The target is the mycothiol-dependent maleylpyruvate isomerase metal-binding domain-containing protein from Chloroflexota.

Target sequence: MNMETVVEMIRMDRVEWDLLTGILDDHPHHNLHGSGSPWTSRDVYAHLARWISYSNNDMEACCAGREISPPIENIEEMNSGWHQEDSRMTLAEARQKAHDAFNRRILIIQSIRPDRWNKDLEKIARYDGVGHLSAHRSYINI

Starting binder: MTKEEVQEILVKAALEILREVYGEEESDEELKRWAKWQVEISLVPEVKTEEELQRILSSAEENMRALAEGVKQ

Computed backbone of the complex, before any changes:
Amino acid sequence: MNMETVVEMIRMDRVEWDLLTGILDDHPHHNLHGSGSPWTSRDVYAHLARWISYSNNDMEACCAGREISPPIENIEEMNSGWHQEDSRMTLAEARQKAHDAFNRRILIIQSIRPDRWNKDLEKIARYDGVGHLSAHRSYINI
Amino acid sequence: MTKEEVQEILVKAALEILREVYGEEESDEELKRWAKWQVEISLVPEVKTEEELQRILSSAEENMRALAEGVKQ
Repeated sequence: MNMETVVEMIRMDRVEWDLLTGILDDHPHHNLHGSGSPWTSRDVYAHLARWISYSNNDMEACCAGREISPPIENIEEMNSGWHQEDSRMTLAEARQKAHDAFNRRILIIQSIRPDRWNKDLEKIARYDGVGHLSAHRSYINI
Repeated sequence: MTKEEVQEILVKAALEILREVYGEEESDEELKRWAKWQVEISLVPEVKTEEELQRILSSAEENMRALAEGVKQ
């Protein structure tokens, strides 16, 4: 990935992060999914913290020449397991962890030399970027 | 409509977009895995009405297209 493409990816990530977290902060106690699933801002923040940290660890492993995580066989099982593990986390804690994970993501991406980018590293970086953030924003029914 | 039914619809829509943008660059197996990943990590809701489904689907398609075209550029 060239420098212009990296800068644009970071810019788009920040725009989507601001849009999503703005909605989450404006509706801290509402059920954000409308019908059926009772996901609150706390739940979304905790979930984002988990996935962004997961991809951050894979980006760092990839840069260090270490093995990345194996393909996930059951993403819903991962989501449910983390949701249960994080059930006692407060909104304030979840929010802080999510912002810390996002800020670490940006620092990792900025630290990658242009000549060290490869197809696997680009996929990992984009999985939890704009696409993931914008999907959550589109699922919120307020 | 169940979460699983909504997921299936969203995965099909995402896959169509990925095939259009990356069909000559990636195997269809990789595109299916990518579509499934993008949808499933995002906490797909249950949907009670057709209006909710169409809103979510339209938004998801728009977002997936923006992602796919941004990655390629």

Every structure and effect on binding below is computed from a model of the interface, not measured.

## Design 1: Ile56→Phe

Put simply, Ile56→Phe leaves predicted binding about as tight as in the starting binder, our template. In binder helix 3, either hydrophobic side chain rests against target Tyr139. The ring gains no new partner, and the template stands.

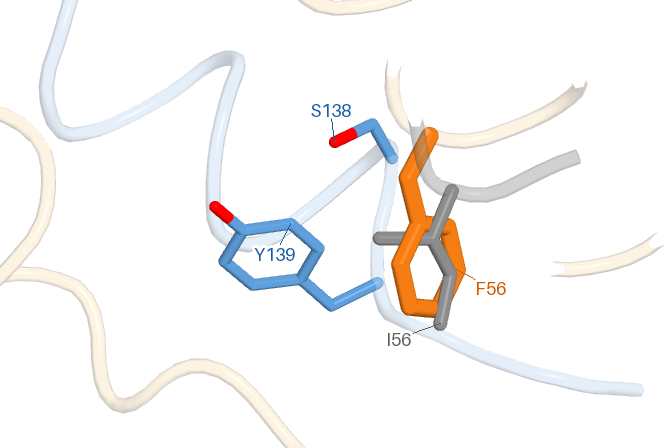
Ile56→Phe near target Ser138 and Tyr139, with the old side chain gray, the new one orange and target residues blue. The close-ups each come from a single predicted structure, whose polar contacts are dashed; the text counts only contacts that most of the models share.

## Design 2: Ser42→Asn

The Ser42→Asn variant is predicted to bind more weakly than the template. Binder Ser42, in the loop after helix 2, touches target Tyr139 and hydrogen-bonds through its backbone to target His136. With asparagine, no reliable complex emerges, perhaps because the site has little room for a larger side chain.

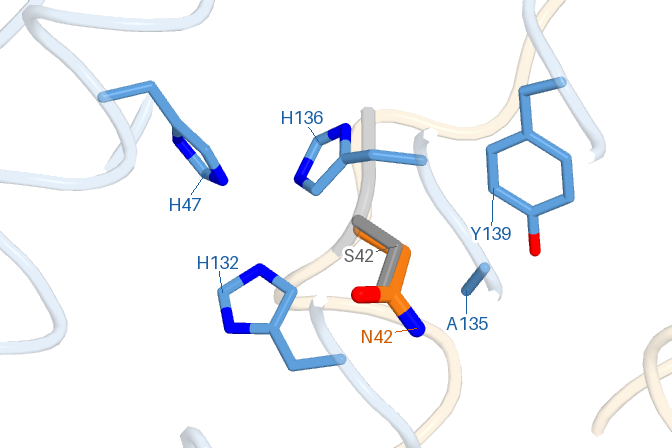
Ser42→Asn near target His47, His132, His136 and Tyr139.

## Design 3: Lys3→Asn

With Lys3→Asn, the binder is expected to bind about as well as before. Removing this charge from helix 1 breaks a salt bridge to target Glu76, while binder Glu26 gains one to target Arg126. The original pairing appears dispensable, but the template is unchanged.

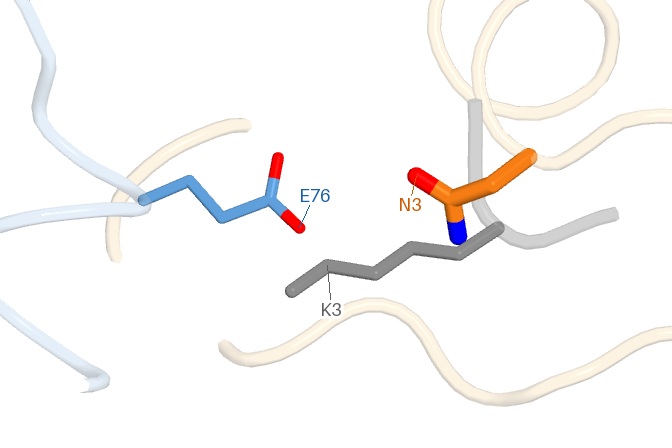
Lys3→Asn near target Glu76.

## Design 4: Glu4→Thr/Pro45→Lys

In the Glu4→Thr/Pro45→Lys variant, the modelled interaction weakens. Binder Glu4 has no consistent partner, whereas the loop's Pro45 lies against target His33 and Tyr139. The variant's placement is uncertain. Trading a rigid ring for a flexible, charged chain is the likelier cause, though neither mutation is tested alone.

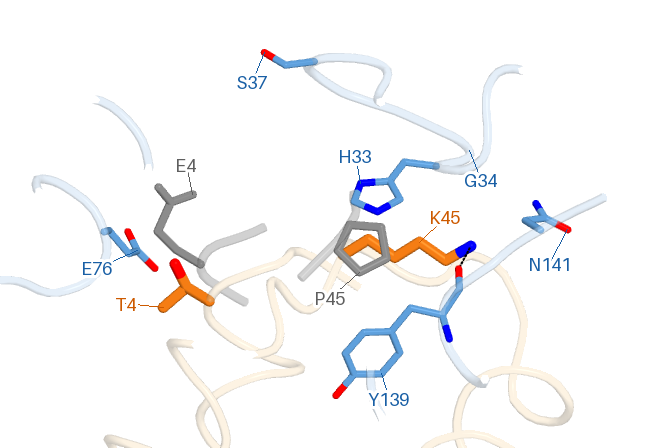
Glu4→Thr/Pro45→Lys with target His33, Glu76 and Tyr139.

## Design 5: Leu10→Glu/Val39→Ala

Leu10→Glu/Val39→Ala is predicted to loosen the binder's hold. Leu10 in binder helix 1 contacts target Tyr139, which Val39 in helix 2 only grazes. Adding charge and trimming hydrophobic bulk could each disturb this patch, but the model yields no dependable arrangement to inspect.

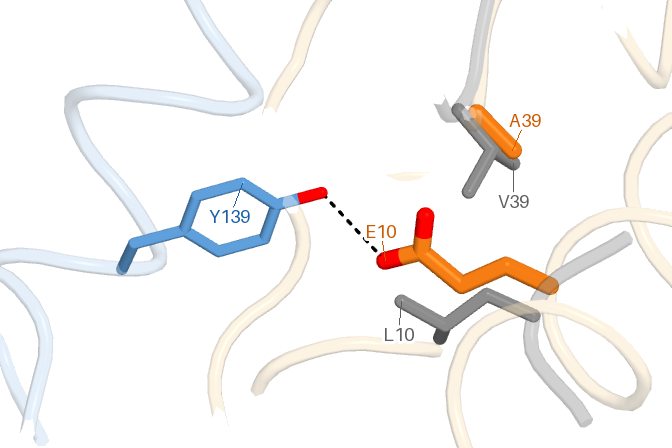
Leu10→Glu/Val39→Ala near target Tyr139.

## Design 6: Asn63→Tyr

For Asn63→Tyr, computed binding is on par with the template's. Asn63 in binder helix 3 hydrogen-bonds to the backbone of target Ser134, whereas tyrosine leans against target Val130. A nonpolar contact may offset the lost polar one, and the template stays.

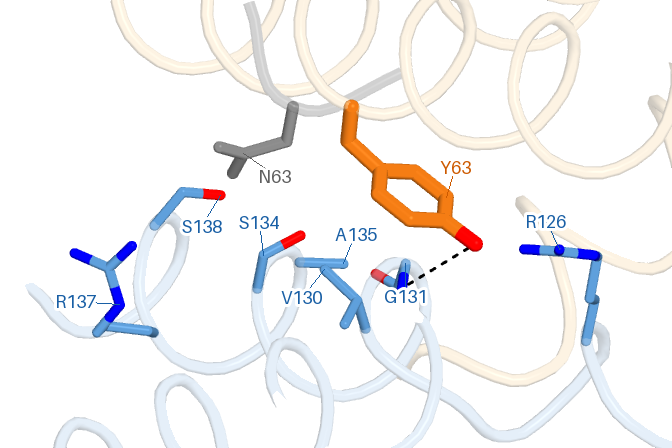
Asn63→Tyr near target Val130, Gly131 and Ser134.

## Design 7: Leu10→Arg/Asn63→Asp

As for Leu10→Arg/Asn63→Asp, the binder ends up with poorer predicted binding. Both positions become charged, and the complex cannot be modelled with confidence. Aspartate cannot donate asparagine's hydrogen bond to target Ser134, but tyrosine was tolerated without that bond, so the charges are more plausible suspects.

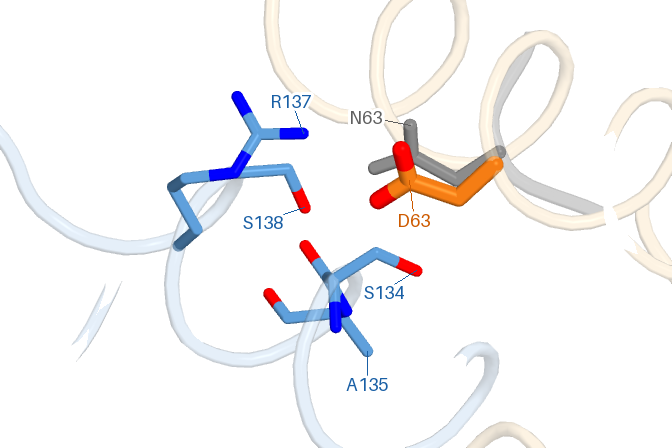
Asn63→Asp laid onto the earlier design's pose, near target Ser134 and Ser138.

## Design 8: Leu10→Lys/Arg55→Ser

In Leu10→Lys/Arg55→Ser, the predicted interaction is weakened, with no trustworthy placement. Arg55 in binder helix 3 reaches target Asn141 and the backbone of target Ser138, probably too far for serine. Every design that charges binder position 10 has fared worse, suggesting a need for hydrophobicity there, although each carries a second mutation.

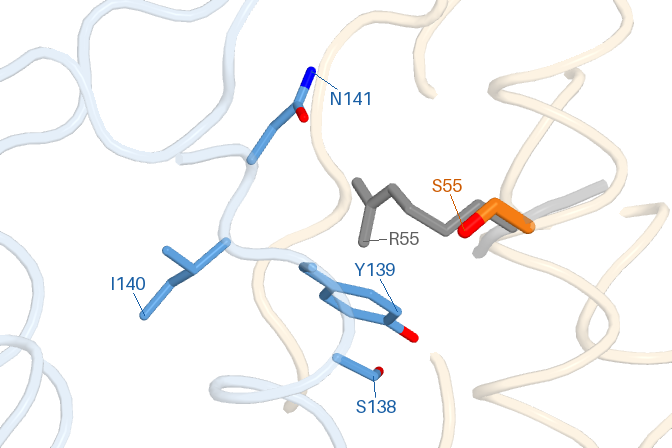
Arg55→Ser laid onto the earlier design's pose, near target Ser138 and Asn141.

## Design 9: Glu30→Thr/Val47→Ala

Put simply, Glu30→Thr/Val47→Ala should make the binder stick less tightly, according to the model. Threonine cannot reproduce the salt bridge from binder Glu30 to target Lys123. Binder Val47 has no regular target partner but might support its own loop. The complex is too uncertain to separate these explanations.

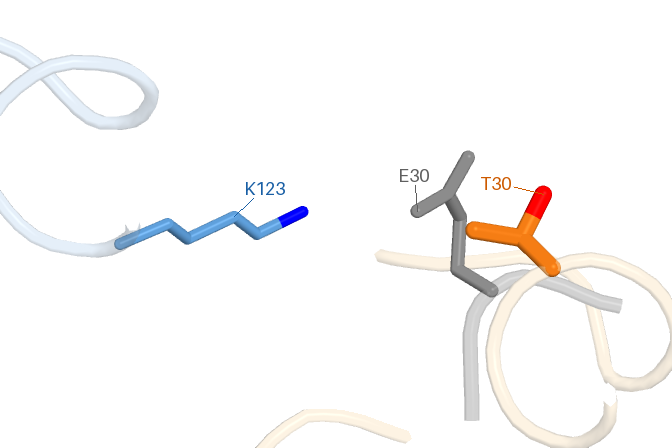
Glu30→Thr laid onto the earlier design's pose, near target Lys123.

## Design 10: Ser42→Gly/Arg55→Phe

The Ser42→Gly/Arg55→Phe variant matches the template in predicted binding and does not replace it. Binder Gly42 merely brushes target His136 and Tyr139. Binder Phe55 gives up arginine's hydrogen bond but lies along target Ser138, Asn141 and Ile142, so gains may balance losses. The salt bridge from binder Glu30 also disappears, which argues against its loss alone explaining design 9.

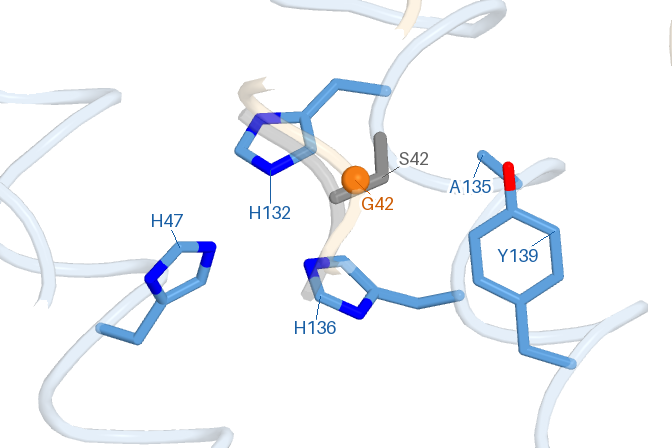
Ser42→Gly near target His132, His136 and Tyr139.

## Design 11: Lys48→Ser

With Lys48→Ser, the binder is expected to hold about as well as before. Shortening this loop residue reduces its contact with target Ser35 to a glancing one. That contact seems to contribute little, and the template remains.

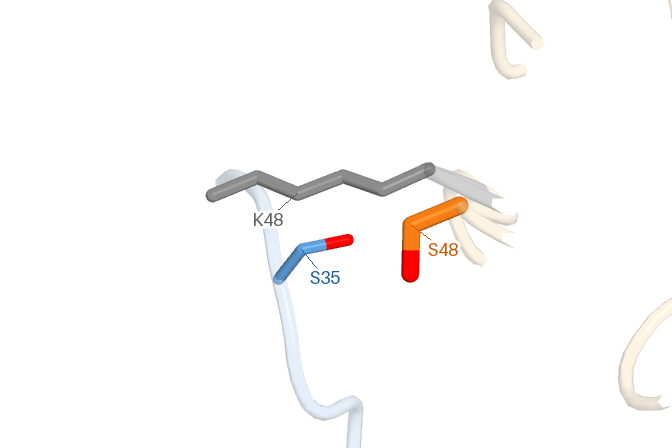
Lys48→Ser near target Ser35.

## Design 12: Ile41→Arg

In the Ile41→Arg variant, the predicted interaction is strengthened. Ile41, in binder helix 2, nestles against target Trp51, Ile75 and His132. Arginine keeps these contacts, adds a salt bridge to target Asp128, and hydrogen-bonds through its side chain to target His132 and the backbone of Tyr127. Its hydrocarbon stem and charged tip apparently suit a greasy site with an acid within reach. This becomes the template.

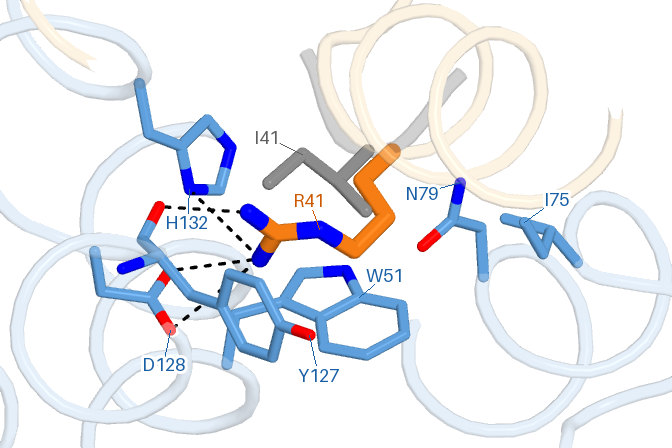
Ile41→Arg among target Trp51, Ile75, Tyr127, Asp128 and His132.

## Design 13: Arg41→Tyr/Arg55→Met

Arg41→Tyr/Arg55→Met makes predicted binding far weaker, and no convincing complex forms. Tyrosine cannot make a salt bridge to target Asp128, and its broad ring may fit poorly. Binder Arg55 has no steady target contact in this template, so position 41 is the likelier source of the loss, though it is not isolated.

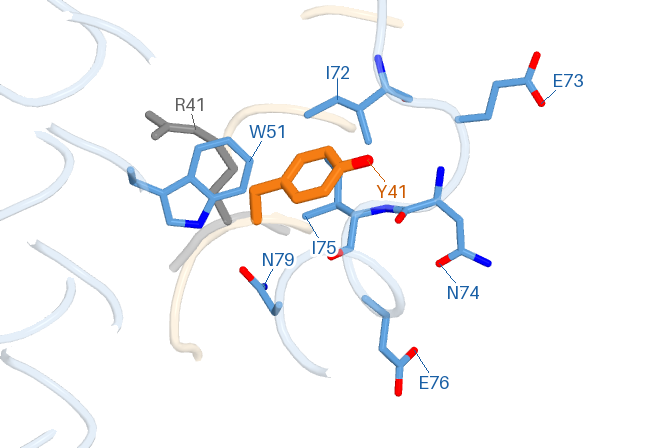
Arg41→Tyr laid onto the earlier design's pose, near target Trp51, Ile75 and Asn79.

## Design 14: Trp37→Tyr/Glu40→His

For Trp37→Tyr/Glu40→His, computed binding is stronger than the template's. In binder helix 2, Tyr37 retains tryptophan's contacts with target Trp51, Ile75 and Tyr127. His40 still touches target Ile75, and adds a side-chain hydrogen bond to Glu76 and a backbone one to Asn79. Replacing an acid near target Glu76 may also relieve repulsion. The mutations share the credit, and both enter the template.

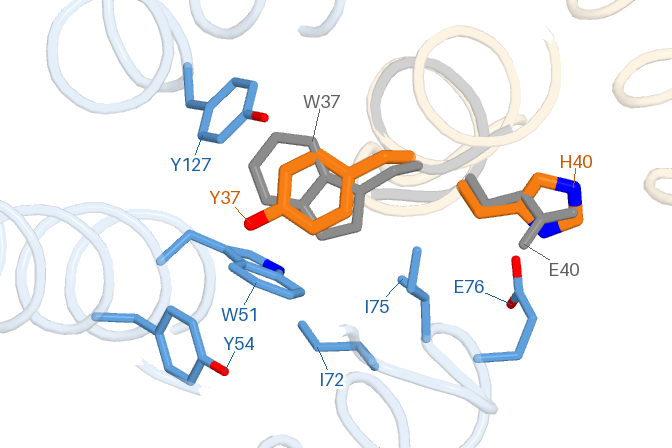
Trp37→Tyr/Glu40→His near target Trp51, Ile75, Glu76 and Tyr127.

## Design 15: Tyr37→Phe

As for Tyr37→Phe, predicted binding ends up about the same. Phenylalanine meets the same target residues plus Ile72, suggesting that the ring matters more than the hydroxyl in this template. Tyrosine is retained.

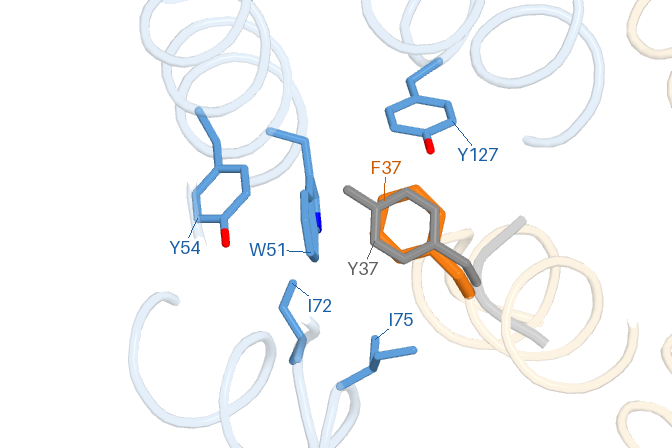
Tyr37→Phe among target Trp51, Ile72, Ile75 and Tyr127.

## Design 16: Ile56→Phe

When Ile56→Phe is made in the current template, the modelled interaction weakens. The contact with target Tyr139 persists, so local contacts do not explain the result. Elsewhere, binder Arg41 loses its hydrogen bond to target His132, hinting at a shift in fit. A mutation that was neutral in design 1 can thus be costly in another background.

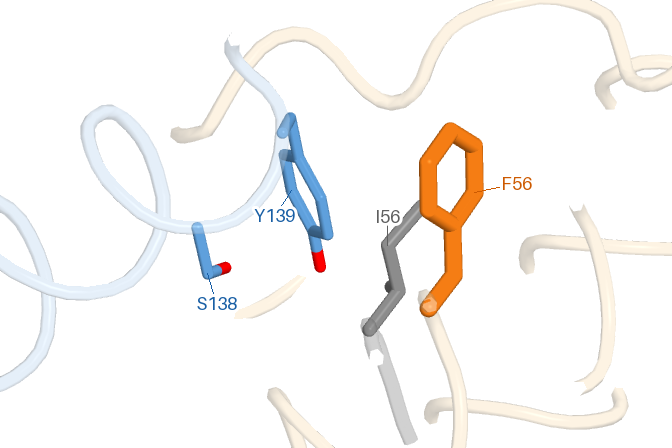
Ile56→Phe near target Ser138 and Tyr139.

## Design 17: Gly70→Ala

Put simply, Gly70→Ala is predicted to tighten binding. Glycine, late in binder helix 3, only skims target Glu122 and Arg126, whereas alanine's methyl group settles against Arg126. Alanine also favors helices and may steady this segment. The mutation joins the template.

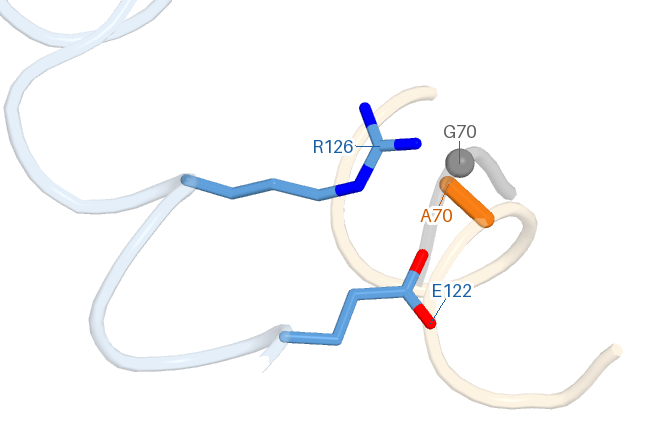
Gly70→Ala near target Glu122 and Arg126.

## Design 18: Leu43→Pro/Gln54→Glu

The Leu43→Pro/Gln54→Glu variant is predicted to bind far more strongly than the template. Binder Leu43 contacts target Trp39, His47 and His136, while proline keeps only Trp39. Position 54 in helix 3 has no steady target partner before or after. Elsewhere, binder Tyr37 gains a hydrogen bond to target Asp128, and binder Leu10 returns to target Tyr139. Proline may stiffen the loop in a favorable shape, but the local contacts do not explain so large a gain, and neither mutation is tested alone. Both are kept.

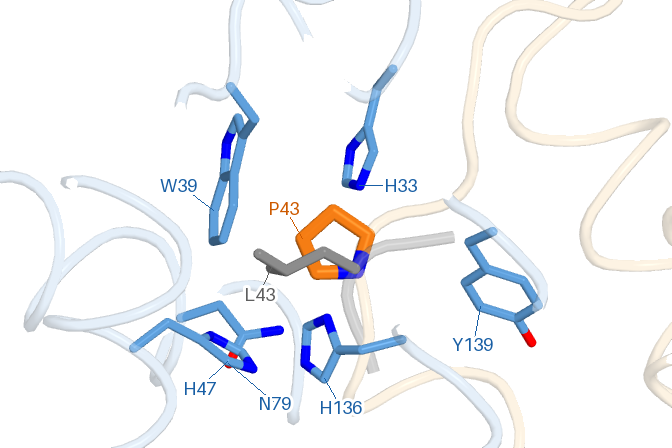
Leu43→Pro near target Trp39, His47 and His136.

## The resulting binder

Design 18 is the best overall, with a confidently modelled interface and far better predicted binding than the start. It carries Trp37→Tyr/Glu40→His/Ile41→Arg/Leu43→Pro/Gln54→Glu/Gly70→Ala.

Final sequence: MTKEEVQEILVKAALEILREVYGEEESDEELKRWAKYQVHRSPVPEVKTEEELERILSSAEENMRALAEAVKQ

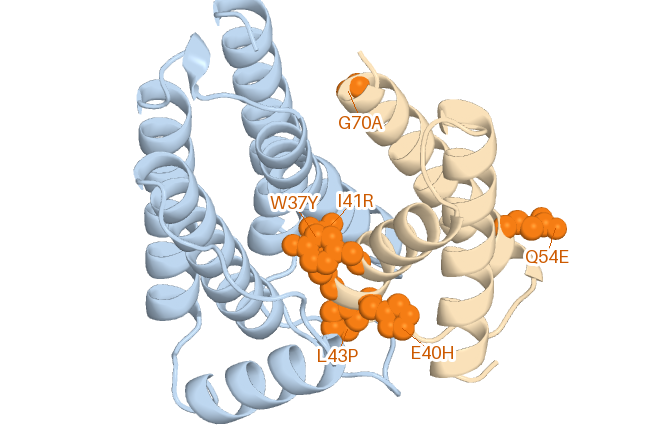
The whole final complex, with the target pale blue, the binder pale orange and side chains that differ from the start as orange spheres.

## What the target wants

The predictions favor an interface centered on binder helix 2. Position 41 does best with arginine, which lies against target Trp51 while pairing with target Asp128. Position 37 suits an aromatic ring against target Trp51 and Tyr127, and position 40 suits histidine, a hydrogen-bond partner for target Glu76.

In the following loop, the models favor a small residue at 42 and prolines at 43 and 45, although the evidence for each proline comes from paired mutations. Hydrophobic binder residues Leu10, Val44, Pro45 and Ile56 gather around target Tyr139. In helix 3, alanine at 70 is preferred to glycine beside target Arg126, while positions 55 and 63 tolerated aromatic replacements in the starting background.

The predictions discourage asparagine at binder position 42 and, in the improved background, phenylalanine at 56. Less certainly, because other mutations came with them, they also argue against charge at 10, lysine at 45 and tyrosine at 41.